# Minibinder variants against the MobC relaxosome protein

The target was the plasmid mobilization relaxosome protein MobC from Eubacteriales.

Target sequence: MSMEKEKRENRFTIRFTESETACLMEKMKQIGIASTAAYIRSMALNGLILRVDLPEIRELLRLLRNMTNNLNQIARRLNTHGQIYETEIEELQQRQTEMWSMMRALLSRLETTQ

Starting binder sequence: DIVINIDIDENGNITVEILSKDLSKMSRREKERVILKALILVLIKVASKEGDKKVVKLLKKYLKQV

Here is the predicted structure of the unmutated complex.
Amino acid sequence: MSMEKEKRENRFTIRFTESETACLMEKMKQIGIASTAAYIRSMALNGLILRVDLPEIRELLRLLRNMTNNLNQIARRLNTHGQIYETEIEELQQRQTEMWSMMRALLSRLETTQ
Amino acid sequence: DIVINIDIDENGNITVEILSKDLSKMSRREKERVILKALILVLIKVASKEGDKKVVKLLKKYLKQV
Repeated sequence: MSMEKEKRENRFTIRFTESETACLMEKMKQIGIASTAAYIRSMALNGLILRVDLPEIRELLRLLRNMTNNLNQIARRLNTHGQIYETEIEELQQRQTEMWSMMRALLSRLETTQ
Repeated sequence: DIVINIDIDENGNITVEILSKDLSKMSRREKERVILKALILVLIKVASKEGDKKVVKLLKKYLKQV
């Protein structure tokens, strides 16, 4: 009795416009699923839809922009002086750690909303 | 195998849709990797719209490592 398949006895009726149907068919084509019912069940029960806040993305981009500028400054000093200062290395390591911490926090929030 | 679709509306609402045949069979580690990849793709899209070519180049490099 532990392996008996559950019957699908519950029925829902939904209607799609022509444009919605075209969008649905394109999405099914992208991943190679032929059954509309199977696709709808998969996305309704297990779908990964993430909603992301633009201000949060812009904060991450500011951090990445700062890292890019720091790397360019380090490259220019190597070309000019042939070496890099210890304090610049430490600062870069700290910013990288901050970026990864922000990315992990955002990833954690996105995982809990799915 | 996995398709990631990103839409940004005029109000700054960002929707990411992840399509796969076997979403329910993905391990937690696989889901984390896909979500990280999706986040990087969102960052690339926003940075590209803002014209920040240096950040786009860096993000594409990170994407390859995921």

All structures and binding effects described here were computed, not measured, so however plausible, they remain predictions.

## I14Y and S24I

Two mutations were made in the starting binder, which served as the template, the best design so far. I14, on its second strand, formed a backbone hydrogen bond with target V52 and packed against target V52 and L54, while loop residue S24 only brushed target N46. The variant was inferior by the score and had no reliable predicted pose. Tyrosine may have been too bulky for the site at 14, though S24I could also have contributed.

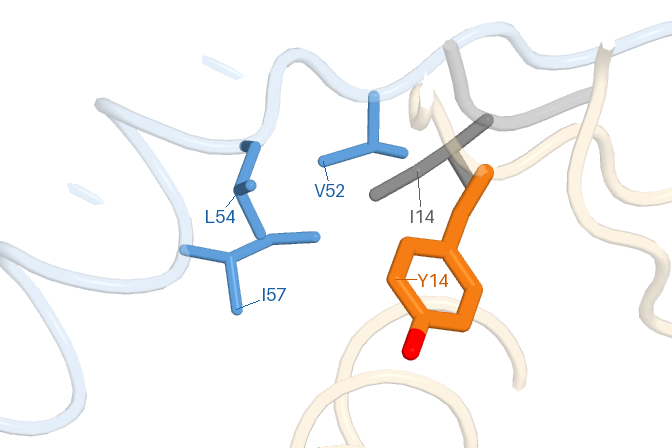
I14Y beside target V52, L54 and I57, with the old side chain gray, the new one orange and target residues blue. Dashes in these pictures mark polar contacts in a single prediction; the description keeps to bonds found in a majority of the models.

## G12I and L59F

Binder G12, on the second strand, lightly touched target V52 and L54, and L59, on the second helix, rested against target L64. By the score, this pair was inferior to the template. No dependable binding mode emerged. Both mutations added bulk near the target, so crowding at either position was possible.

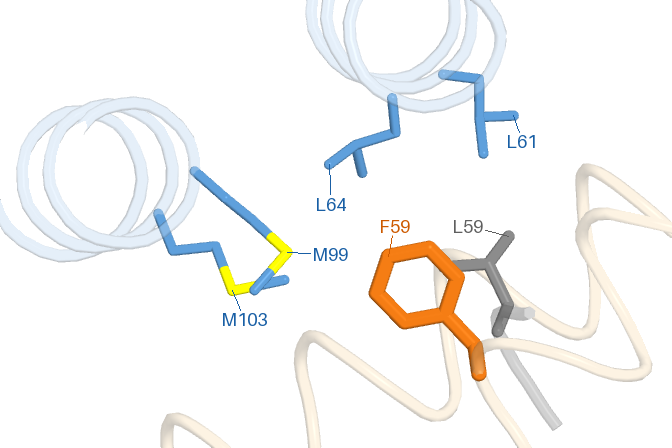
L59F with target L61, L64, M99 and M103.

## S20Q

In the loop after the binder's second strand, S20 grazed target I31 and S42. Glutamine here proved inferior by the score, and the binder could not be placed with confidence. The faint original contacts did not explain this, though the turn may have needed a small residue.

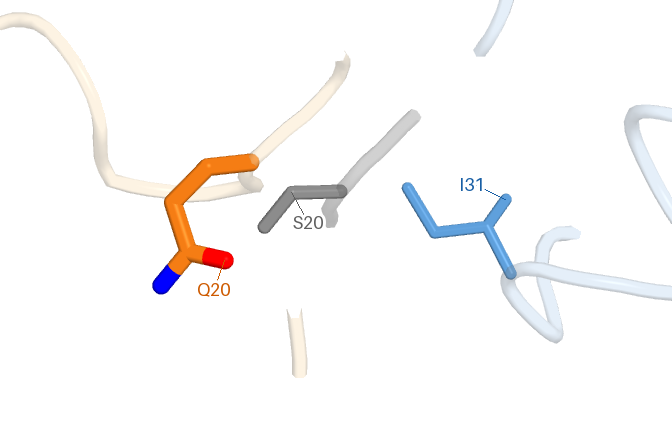
S20Q near target I31.

## K31E and A47L

Both positions lay on the binder's first helix, where K31 had no lasting target contact and A47 packed against target L61. The score showed the variant to be far inferior. Its pose was uncertain. Leucine may have overfilled a space suited to alanine, but the charge reversal at 31 was not tested separately.

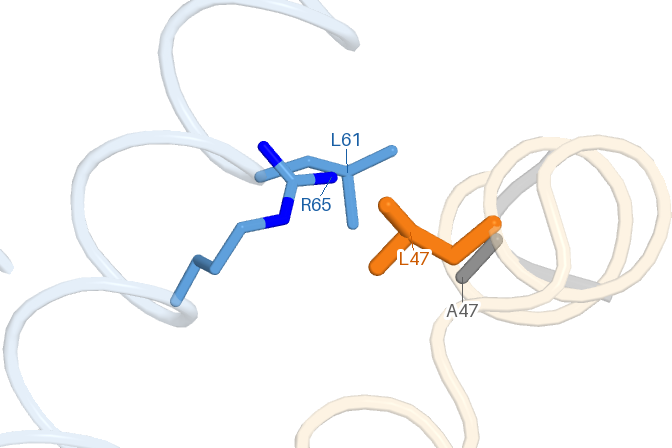
A47L, laid onto the template's pose, with target L61 and R65.

## V42P

Binder V42 sat within the first helix, against target I57. With proline, the design was far inferior by the score and lacked a credible pose. Proline cannot donate a backbone hydrogen bond, so it probably distorted a helix that carried much of the interface.

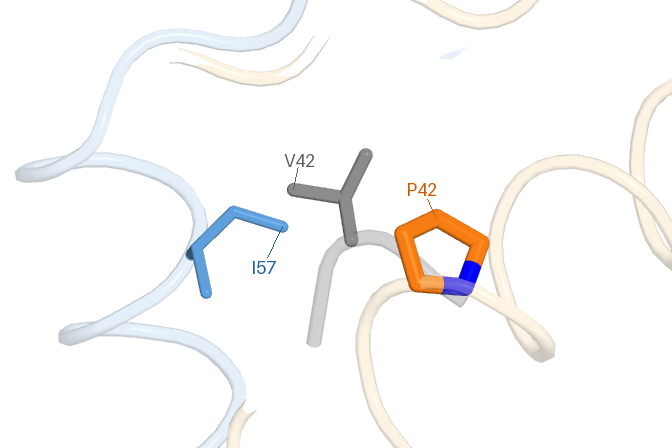
V42P next to target I57.

## A38F and L43F

On the binder's first helix, A38 just reached target L50, while L43 nestled among target I57, L60 and L61. The double mutation came out far inferior by the score. No trustworthy complex was predicted. Either rigid ring could have propped the helix away from the target's hydrophobic surface.

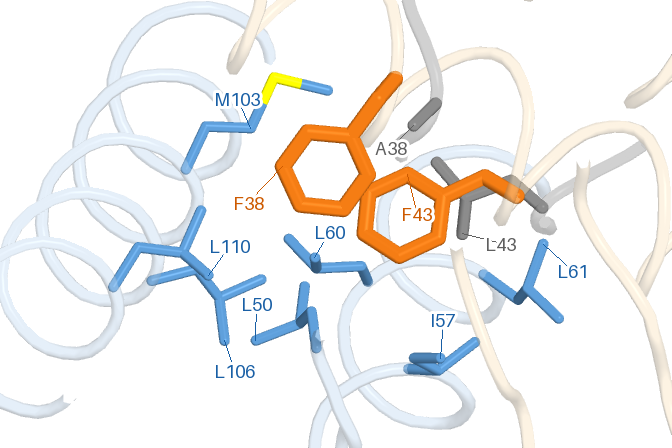
L43F and A38F among target L50, I57, L60, L61, M103, L106 and L110.

## K54D

K54, early in the binder's second helix, leaned on target T68. This variant was superior by the score and became the template. D54 kept the contact with target T68 and added a hydrogen bond to target N72. The short carboxylate was probably well placed to accept that bond, and removing a positive charge near target R65 may also have helped.

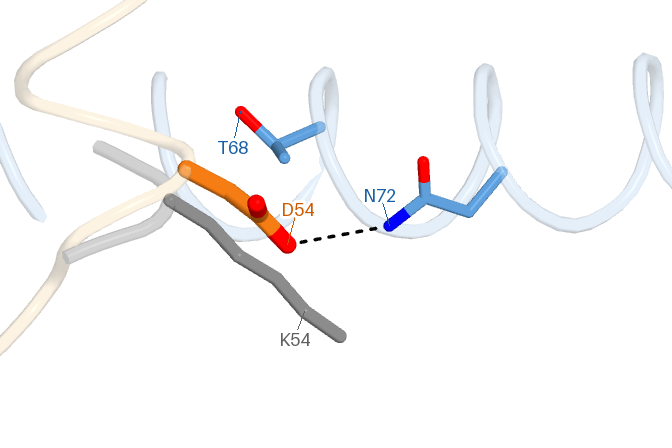
K54D with target T68 and N72.

## G12V

In the new template, binder G12 made only glancing contact with target L54. Valine was inferior by the score, and glycine stayed.

V12 formed a backbone hydrogen bond with target L54, and binder I14, E17 and I18 picked up packing against target I57, M43 and L50, respectively. However, binder N5 lost its hydrogen bond to target Q30, and binder E17 and L19 stopped packing on target K27. The strand seemed to have shifted, giving up more than it gained. Together with G12I, this suggested that branched side chains fit poorly here.

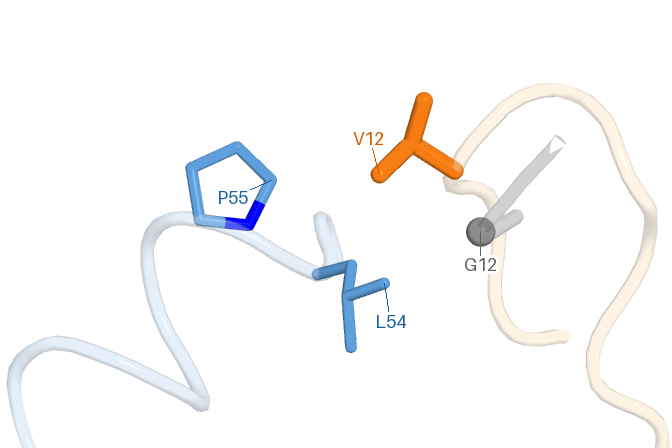
G12V beside target L54 and P55.

## E17D and K31Q

Binder E17, on the second strand, packed against target K27 and formed a salt bridge with it, while K31 on the first helix skimmed target L48. The result was far inferior by the score, with no convincing pose. Aspartate kept the charge but may have been too short to reach the lysine. Losing binder K31 could also have mattered, since both variants that replaced it fared badly.

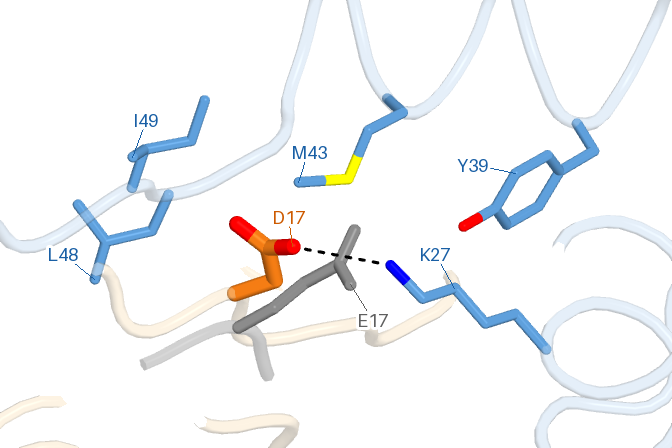
E17D with target K27, Y39, M43, L48 and I49.

## N5D and I18Q

N5, on the binder's first strand, was hydrogen-bonded to target Q30. Binder I18 held target L48 through both a backbone hydrogen bond and side-chain packing. By the score, the variant was far inferior to the template. The model found no secure placement for it. Glutamine probably suited the leucine contact poorly and weakened the strand pairing, although N5D may have shared the blame.

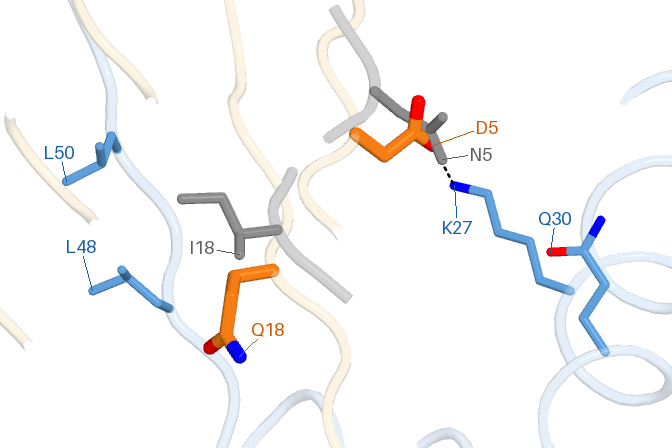
I18Q and N5D with target K27, Q30, L48 and L50.

## I2V and E32R

I2, near the binder's N-terminus, had no persistent contact with the target. E32, on the first helix, lay close to the equally negative target E111. The pair was superior by the score, and both mutations entered the template.

R32 formed a salt bridge with target E111 and packed against it and target L107, while V2 remained out of contact. Turning repulsion into attraction was the likeliest explanation, though no variant isolated it.

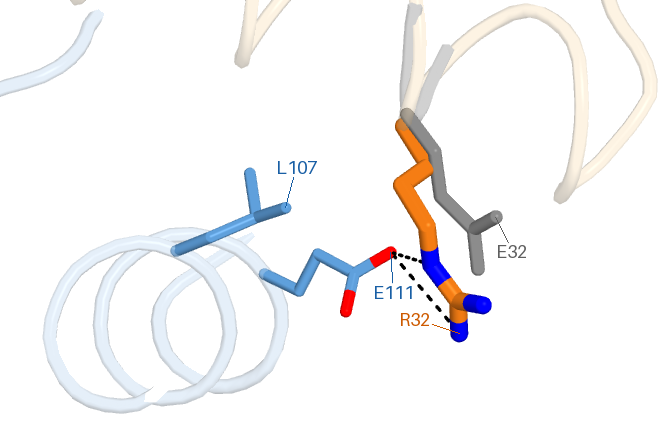
E32R with target L107 and E111.

## K37R

K37 on the binder's first helix did not engage the target. Arginine left the design about level by the score and was not kept. It made no steady contact either, so exchanging one positive side chain for another probably changed little.

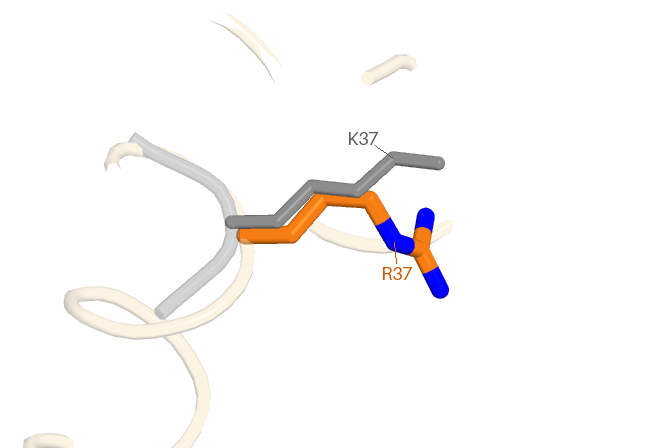
K37R, with no target residue close enough to draw.

## I14K and Y62E

Binder I14 paired with the backbone of target V52 and packed on target V52 and L54. Y62, on the binder's second helix, lay against target M99 and W100. This combination was far inferior by the score and yielded no reliable pose. Each mutation put a charge against hydrophobic residues, and either could have been costly to bury.

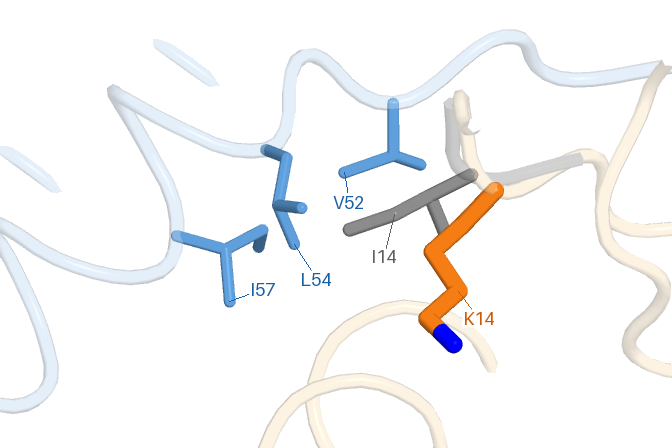
I14K with target V52, L54 and I57.

## L19M and A38G

At the end of the binder's second strand, L19 contacted target K27, I31 and M43, and helical A38 barely reached target L50. The score was essentially unchanged, so the template stood.

M19 kept target I31 and M43 and exchanged target K27 for Y39, while G38 had no stable contact. One flexible hydrophobic residue apparently substituted for another, although opposing effects of the two mutations could not be excluded.

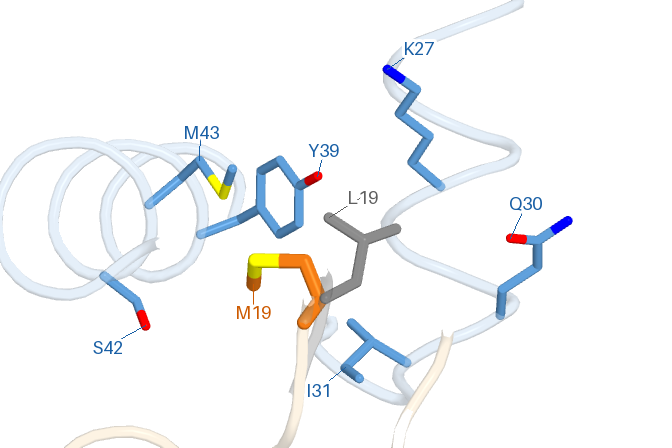
L19M among target K27, Q30, I31, Y39, S42 and M43.

## I18Y and L43W

Binder I18 was backbone-bonded to target L48 and packed against it, and binder L43 filled a patch formed by target I57, L60, L61 and M103. The two aromatics made the design far inferior by the score. Its position on the target was unresolved. As with L43F, a ring may not have fitted the patch, but tyrosine could equally have disturbed the strand.

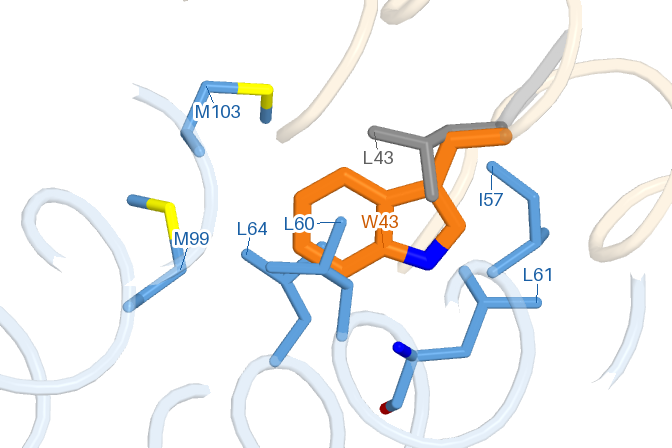
L43W, laid onto the template's pose, with target I57, L60, L61, L64, M99 and M103.

## L19Y and D22I

Binder L19 again started against target K27, I31 and M43, while D22 in the following loop had no regular target partner. Superior by the score, this variant became the template with both mutations.

Y19 packed on target I31, S42 and M43 and formed a hydrogen bond to S42. I22 stayed clear of the target. Elsewhere, binder V3 lost its packing on target Q30, and binder K21 lost target I33. Tyrosine may have suited this partly polar site by offering both a ring and a hydroxyl, but an indirect effect of D22I was also possible.

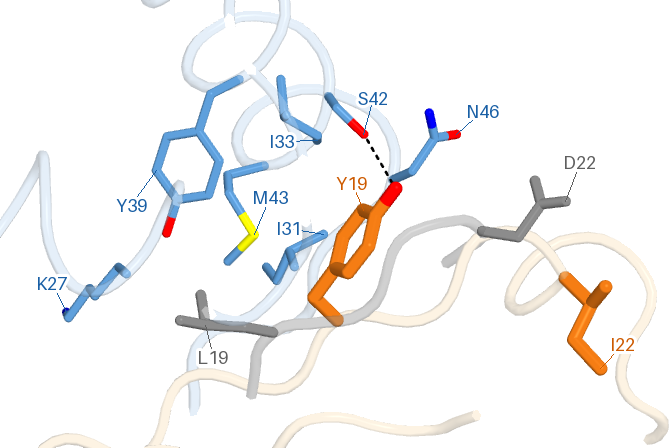
L19Y and D22I with target K27, I31, I33, Y39, S42, M43 and N46.

## L39I and K61F

L39, on the binder's first helix, was surrounded by target V52, M103, L106, L107 and L110. K61, on the second helix, made no sustained target contact. The variant was superior by the score, and both mutations were carried forward.

I39 retained all those neighbors except target V52, and F61 did not engage the target. New packing appeared between binder R28 and target E111, binder L36 and target W100, and binder L58 and target M67. The helices may have settled more closely onto the target, but it was unclear which mutation was responsible.

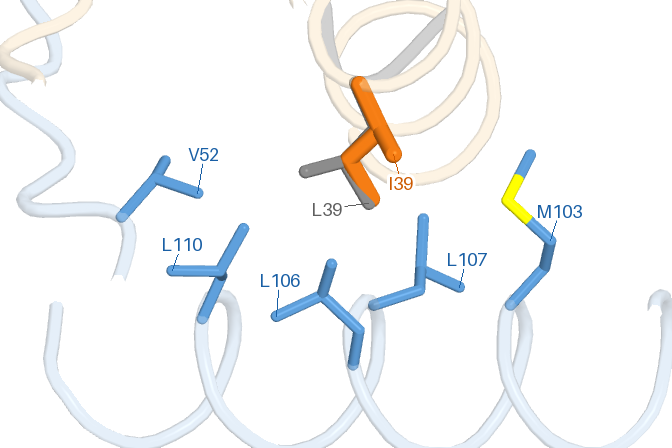
L39I with target V52, M103, L106, L107 and L110.

## I18A and L43R

Binder I18 now packed on target L48 and L50 and kept its backbone bond to L48. Binder L43 still sat among target I57, L60, L61 and M103. These mutations were far inferior by the score, and no dependable complex was obtained. Alanine would have removed packing, and arginine would have brought charge into a hydrophobic patch, so either could account for the loss.

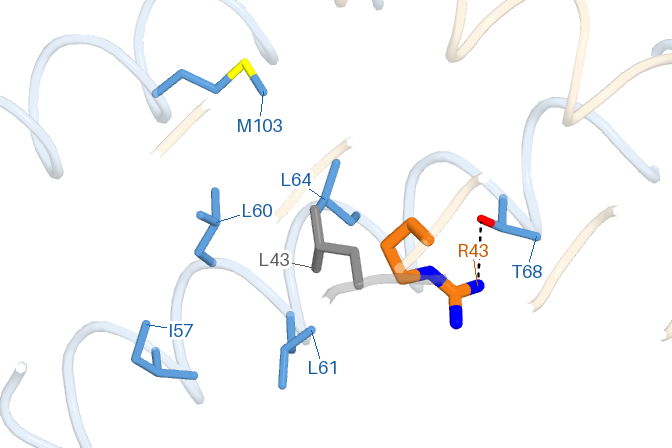
L43R with target I57, L60, L61, L64, T68 and M103.

## K21N

Binder loop residue K21 had only a marginal contact with target N46. Asparagine was comparable by the score and was not adopted. N21 made no lasting contact, suggesting that the lysine's light touch had contributed little.

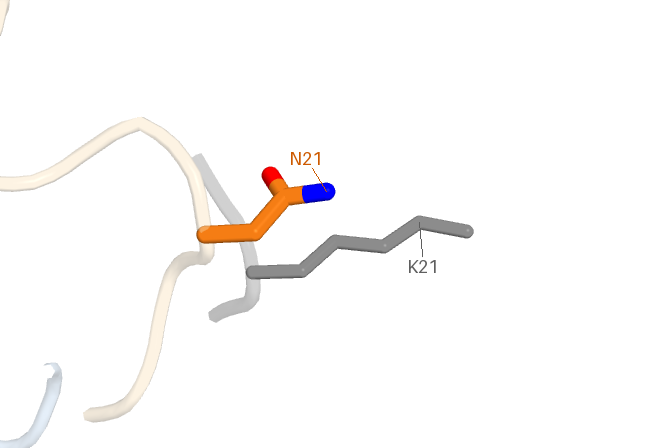
K21N, with no target residue near enough to show.

## The best design and what MobC favored

The best design was the template left by L39I and K61F, which also carried I2V, L19Y, D22I, E32R and K54D. It was far superior to the start by the score, and its interface was predicted with confidence.

Final binder sequence: DVVINIDIDENGNITVEIYSKILSKMSRREKRRVILKAIILVLIKVASKEGDKDVVKLLKFYLKQV

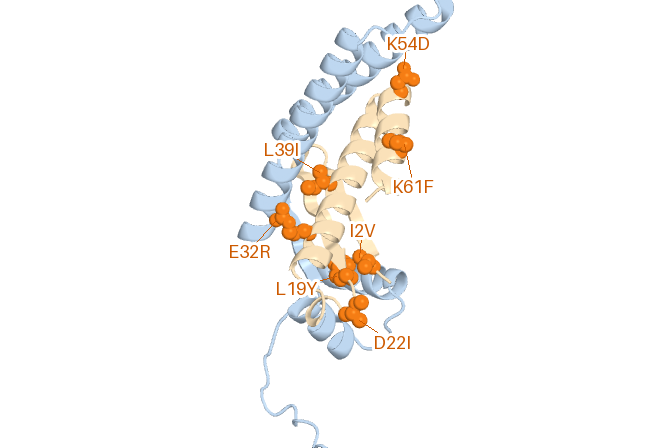
The final complex, with the target pale blue, the binder pale orange and side chains that differ from the start as orange spheres.

The predictions favored a binder strand paired along the target's strand, with binder I14, V16 and I18 bonded to the backbone of target V52, L50 and L48 and packing aliphatic side chains against them. Glycine was preferred at binder 12 and serine at 20. Binder 19 accommodated leucine, methionine or tyrosine against target M43, although tyrosine's hydrogen bond to target S42 did not persist in the final model.

The helices needed a hydrophobic face. Binder I35, L36 and I39 covered the target helix spanning W100 to L110, while binder V42, L43 and V46 met target I57, L60 and L61. Binder V55, L58 and L59 gathered around target L64, and binder Y62 lay on target M99 and W100.

Around that core, the predictions favored complementary polar groups: binder E17 for target K27, binder R28 and R32 for target E111, binder E50 and D52 for the target's R58 and R65 pair, and binder D54 for target N72.

They argued against proline within the first helix and, less firmly because the mutations came in pairs, against an acid facing target E111, aromatic or charged residues at binder 14 and 43, bulk at 38 or 47, and replacing E17, I18 or K31.